Biochemist: The target is an Amborella trichopoda protein with a bifunctional inhibitor/plant lipid transfer protein/seed storage helical domain, and the design is a 63-residue minibinder.

Target sequence: MAQIRVSGLAILAMVVLSAYETDAQLLLCAQVNIYLLPCRASILDSNILPTSICCSSLQALATLSLGPPDRRKECCQCCKNYLLSLNILVALNLFNQCNCNPGFPFDPNFDCNSL

Starting binder: MSEEEQLRVFEGFPRATPEAVAKGRSGELSTRDALRELARISRDFQRFLRENGLAAPDDEPAQ

Where do they meet?

Structural biologist: At a mostly helical site, where the target's hydrophobic L27, I34, L37, P38 and I53 lie among polar residues such as D23, Q31 and R40. The binder covers it with two helices and a loop. Every structure and binding effect I describe is computed, not measured.

Biochemist: Call the best design so far the reference. Does the T17I mutant bind more strongly or more weakly?

Structural biologist: Neither: it is predicted to be on par, so the reference stays. On binder helix 1, T17 lies against target Q31 and I34. Isoleucine also reaches Y35, but binder L38 loses target A30, perhaps cancelling the gain.

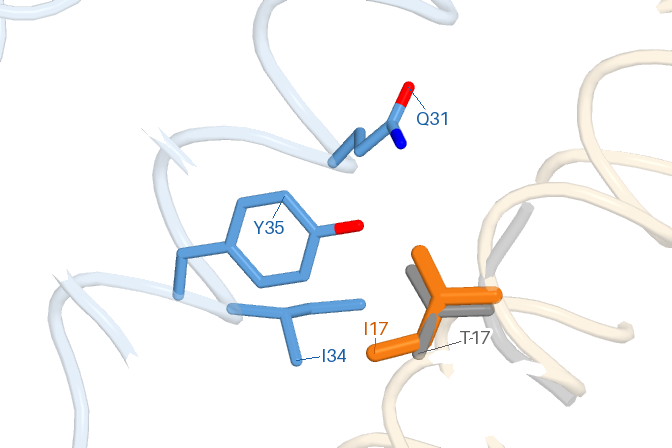
T17I beside target Q31, I34 and Y35, with the old side chain gray, the new one orange and target residues blue. Throughout, dashed lines are the polar contacts of just the one model drawn; the text goes by what most predictions agree on, which may be fewer bonds.

Biochemist: How would binding shift with V21M?

Structural biologist: It would likely weaken greatly. This helix 1 position keeps target Q31 but trades L27 for L28. Binder T17 loses target I34, and binder T31 its hydrogen bond to target D23, suggesting that the longer side chain unsettles the fit.

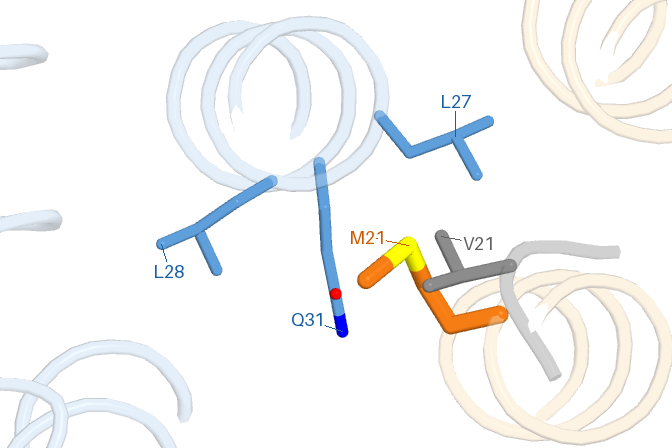
V21M with target L27, L28 and Q31.

Biochemist: Is binding lost with L35W?

Structural biologist: Yes, predicted binding declines sharply. On helix 2, leucine meets target L26 and L27. Tryptophan adds A30, but binder L38 loses that contact and the hydrogen bond to target D23 disappears. The ring may be too bulky here.

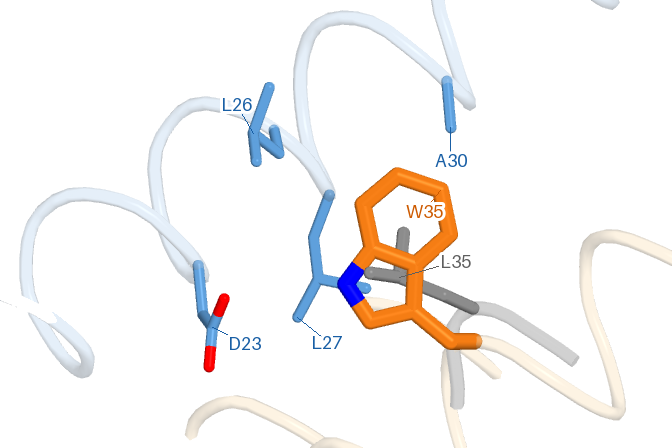
L35W with target D23, L26, L27 and A30.

Biochemist: Is F10H stronger or weaker than the reference?

Structural biologist: Stronger, by prediction, and it becomes the reference. On helix 1, histidine retains phenylalanine's packing against target I53 and S56, while also touching and hydrogen bonding to S57. A polar ring plausibly suits this serine-rich patch.

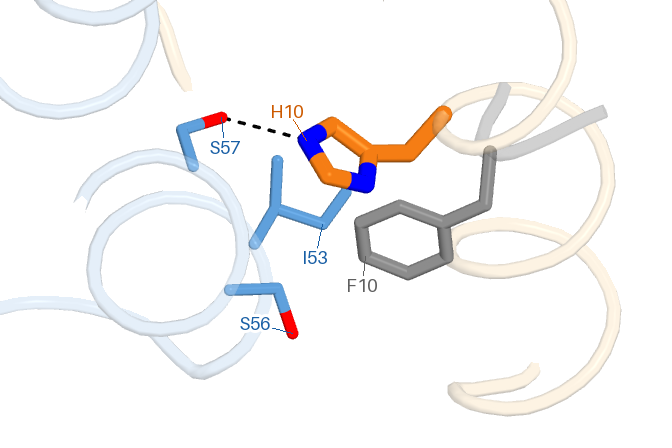
F10H with target I53, S56 and S57.

Biochemist: What would F48W do to binding?

Structural biologist: It would probably weaken severely. F48, on helix 2, only grazes target I53. The mutant cannot be placed reliably on the target, so crowding by the larger ring is just a guess.

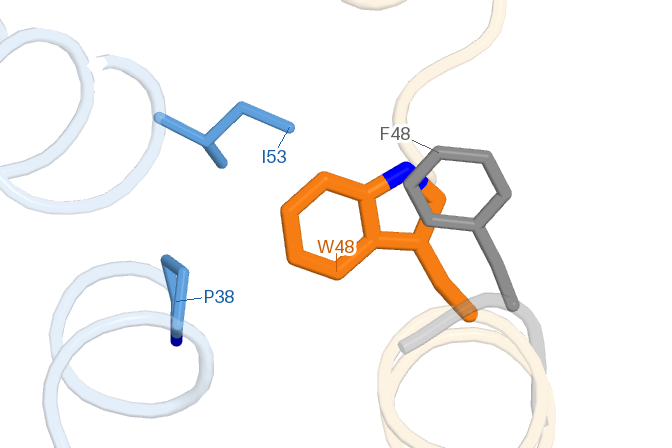
F48W laid onto the earlier design's pose, with target P38 and I53.

Biochemist: Does F45L cost any binding?

Structural biologist: Yes, a large loss is predicted. F45, on helix 2, rests on target L37 and P38. With leucine, no dependable arrangement of the complex emerges, leaving no new contacts to interpret.

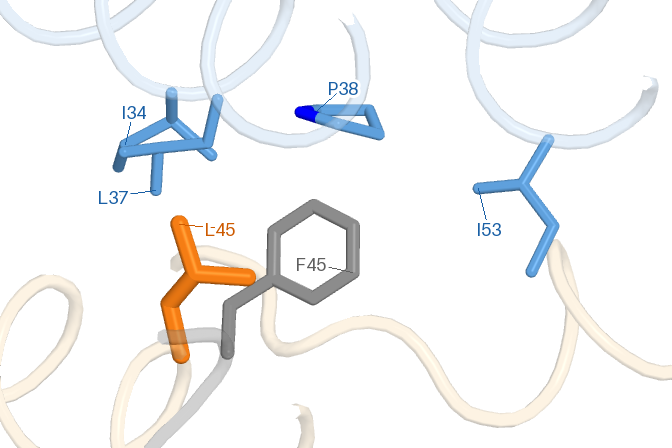
F45L laid onto the earlier design's pose, with target I34, L37, P38 and I53.

Biochemist: Is P18Q a stronger or weaker binder?

Structural biologist: Stronger in the model, so it joins F10H in the reference. Either residue only brushes target Q31 and Y35, but binder P14 and T17 now meet Y35, while binder L38 loses target A30. Removing a proline may let helix 1 settle better.

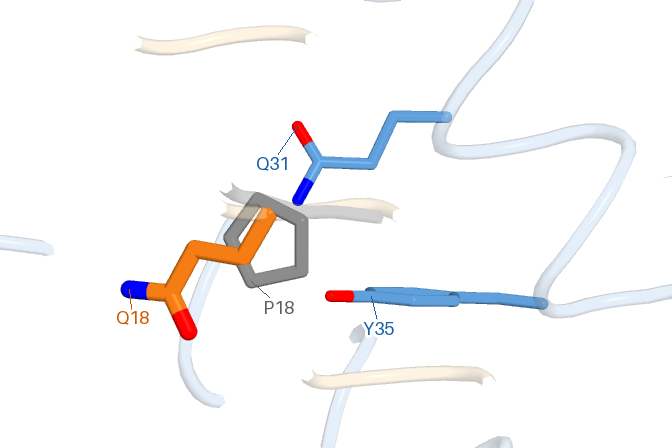
P18Q with target Q31 and Y35.

Biochemist: How would binding shift with T17I on this reference?

Structural biologist: It would likely weaken. Threonine already reaches target Q31, I34 and Y35, so isoleucine adds no partner. Binder V21 loses target L27, although binder E3 gains a hydrogen bond to target S52, and binder L7 meets target S52 and I53. Extra hydrophobic bulk here helps in neither background.

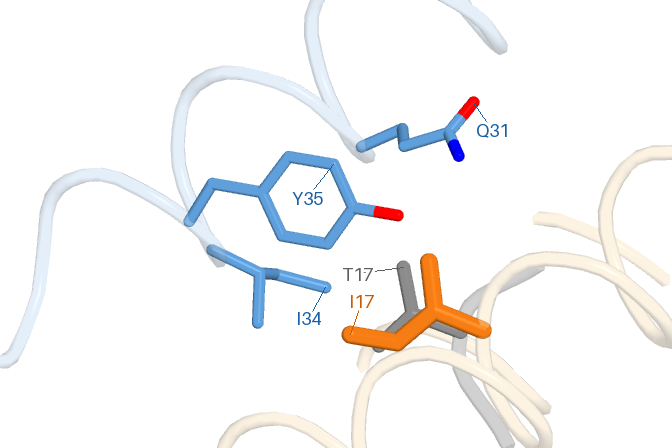
T17I on the updated reference, with target Q31, I34 and Y35.

Biochemist: Is binding lost with D59E?

Structural biologist: No, it is predicted to be preserved, and the reference stands. In the binder's loop, D59 forms a salt bridge with target R40, whereas glutamate finds no lasting partner. Binder L38 regains target A30. The bridge appears dispensable.

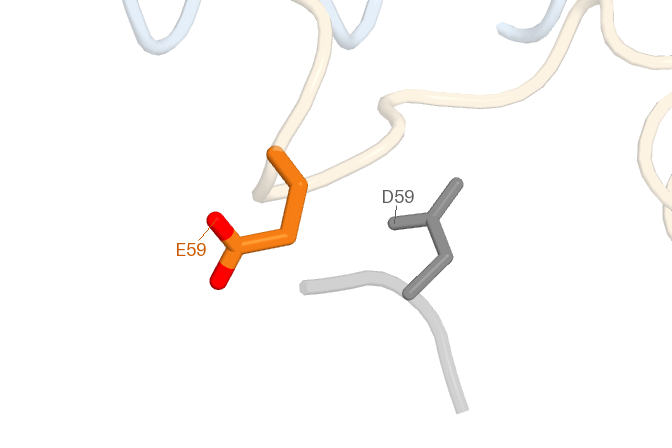
D59E, with the old binder laid onto the new pose and no target residue near enough to draw.

Biochemist: Does T31K come out stronger or weaker?

Structural biologist: Weaker, as computed. On helix 2, lysine still touches target D23 and L27, and binder L35 gains target L26, but threonine's hydrogen bond to D23 is gone. An opposite charge apparently cannot replace that short, directional interaction.

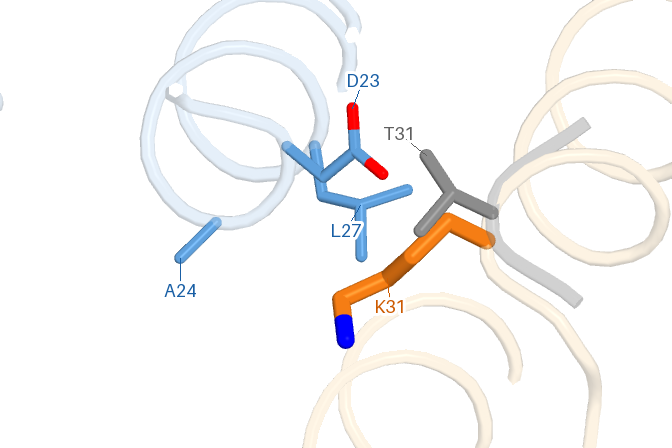
T31K with target D23, A24 and L27.

Biochemist: How would binding respond to L49R?

Structural biologist: It would likely fall steeply. This helix 2 leucine sits against target L37 and P38, which arginine hardly reaches, and binder F45 loses target I34. A charged group seems poorly suited to that nonpolar surface.

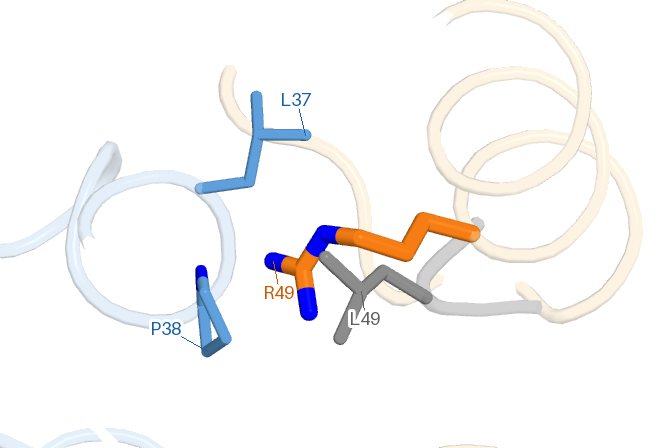
L49R with target L37 and P38.

Biochemist: Is binding lost with F45I?

Structural biologist: No, modelled binding holds, though the reference keeps phenylalanine. The ring here meets target I34, L37 and P38; isoleucine retains only L37, which binder L49 loses. Binder E3 and L7 gain contacts around target S52 and I53, possibly compensating. An aromatic ring thus seems optional, but the contacts don't explain why leucine fares so differently.

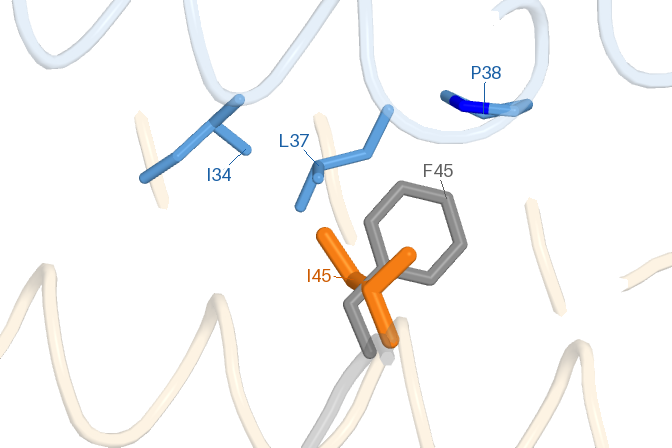
F45I with target I34, L37 and P38.

Biochemist: Is Q46W stronger or weaker than the reference?

Structural biologist: About level in the prediction, so it is not kept. On helix 2, tryptophan retains glutamine's contact with target L37 and adds R40. Binder P61 meets both, and binder L38 regains target A30. More contact need not mean better predicted binding.

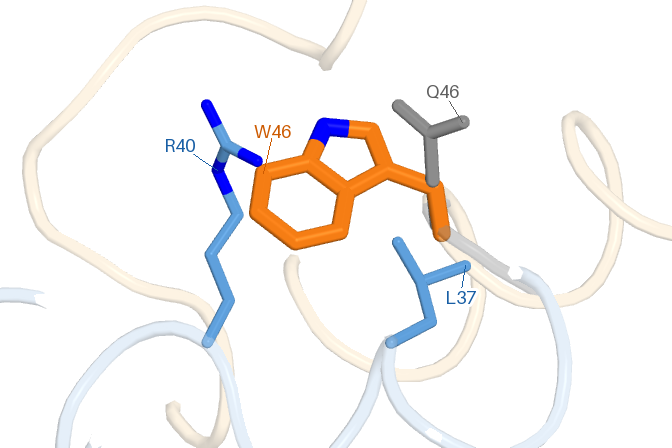
Q46W with target L37 and R40.

Biochemist: How would binding shift if the binder took on P14V?

Structural biologist: It would probably strengthen, and this becomes the reference. Valine, like proline, lies against target Y35. Along helix 1, binder E3 gains a hydrogen bond to target S52, and binder L7 and H10 gain packing with target I53 and S57 respectively, while binder V21 loses target L27. Restoring a backbone NH may help the helix seat itself.

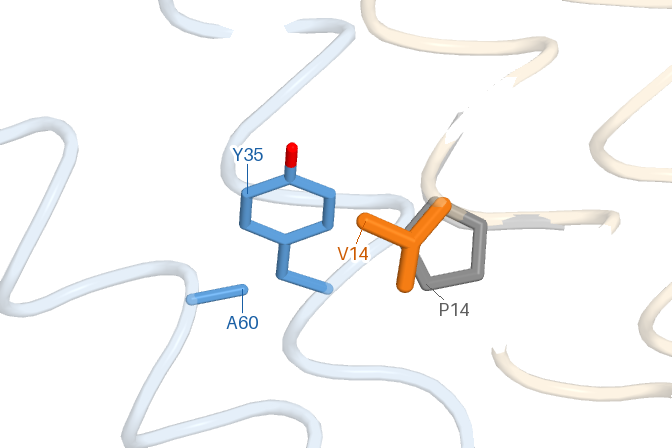
P14V with target Y35 and A60.

Biochemist: Does L7E lose binding?

Structural biologist: No, it is expected to hold steady, leaving the reference unchanged. Glutamate keeps leucine's contact with target I53 and hydrogen bonds to S56, but binder E3 loses its bond to target S52, perhaps an even trade.

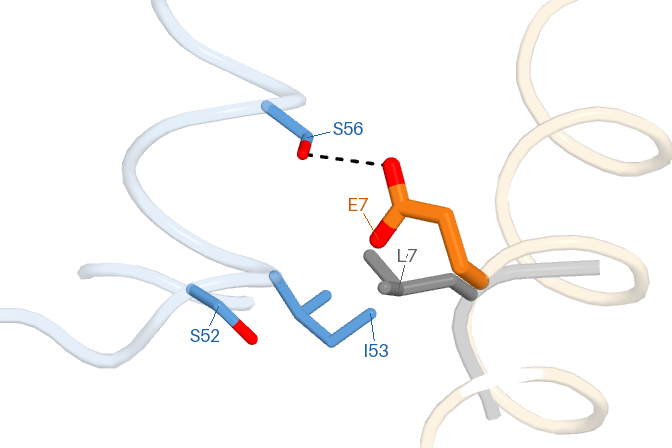
L7E with target S52, I53 and S56.

Biochemist: Is L7Y stronger or weaker?

Structural biologist: Neither, by prediction, so leucine stays. Tyrosine extends the packing from target I53 to S52 and S56, and hydrogen bonds to S52 as binder E3 lets go of it. This position appears tolerant.

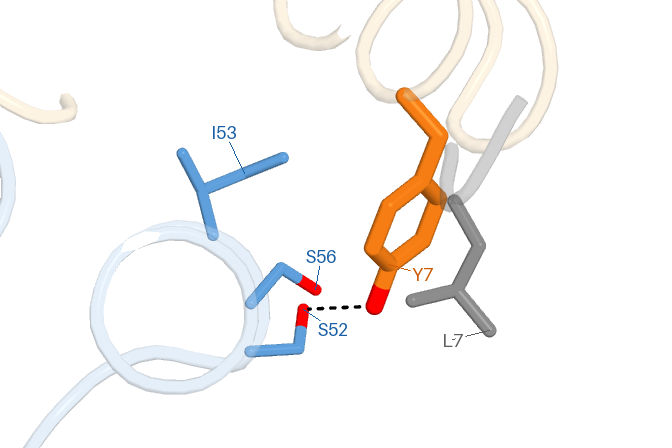
L7Y with target S52, I53 and S56.

Biochemist: How would S42A shift binding?

Structural biologist: It would probably not shift, and the change is left out. On helix 2, alanine touches target I34 as serine does, though binder Q46 loses target L37. The hydroxyl seems unnecessary.

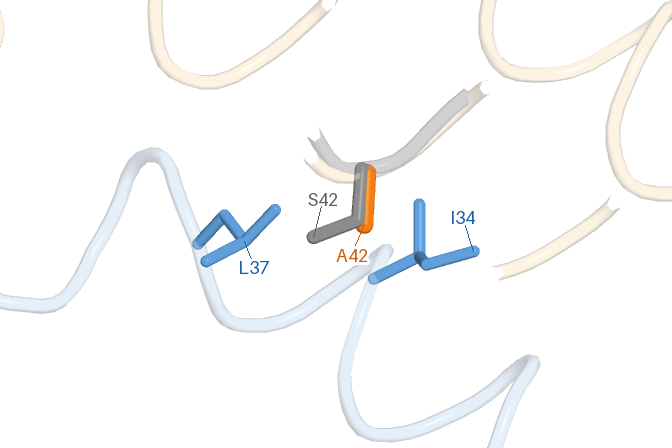
S42A with target I34 and L37.

Biochemist: Which design is best overall?

Structural biologist: The one carrying F10H, P14V and P18Q, predicted to bind far better than the start.

Its sequence: MSEEEQLRVHEGFVRATQEAVAKGRSGELSTRDALRELARISRDFQRFLRENGLAAPDDEPAQ

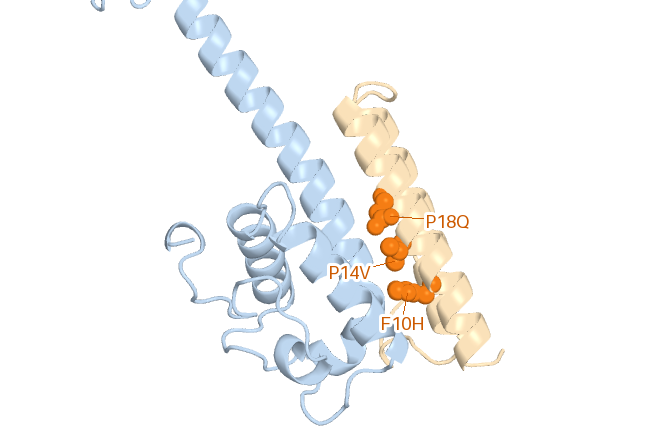
The final complex, with the target pale blue, the binder pale orange and the side chains from F10H, P14V and P18Q as orange spheres.

Biochemist: So what does this target want from a binder?

Structural biologist: The predictions favor a hydrophobic face on helix 2, with binder L35, L38, F45 and L49 covering the target's nonpolar stretch from L26 to P38. They favor hydrogen bonds on either side, from binder T31 to target D23 and from binder H10 to target S57. Near target Y35, they prefer valine at binder position 14 and glutamine at 18 over prolines, with threonine kept at 17.

Binder positions 7, 42, 46 and 59 tolerate the changes tried, while 45 accepts phenylalanine or isoleucine but not leucine. The predictions argue against the larger side chains tried at 21, 35 and 48, and against lysine at 31 or arginine at 49.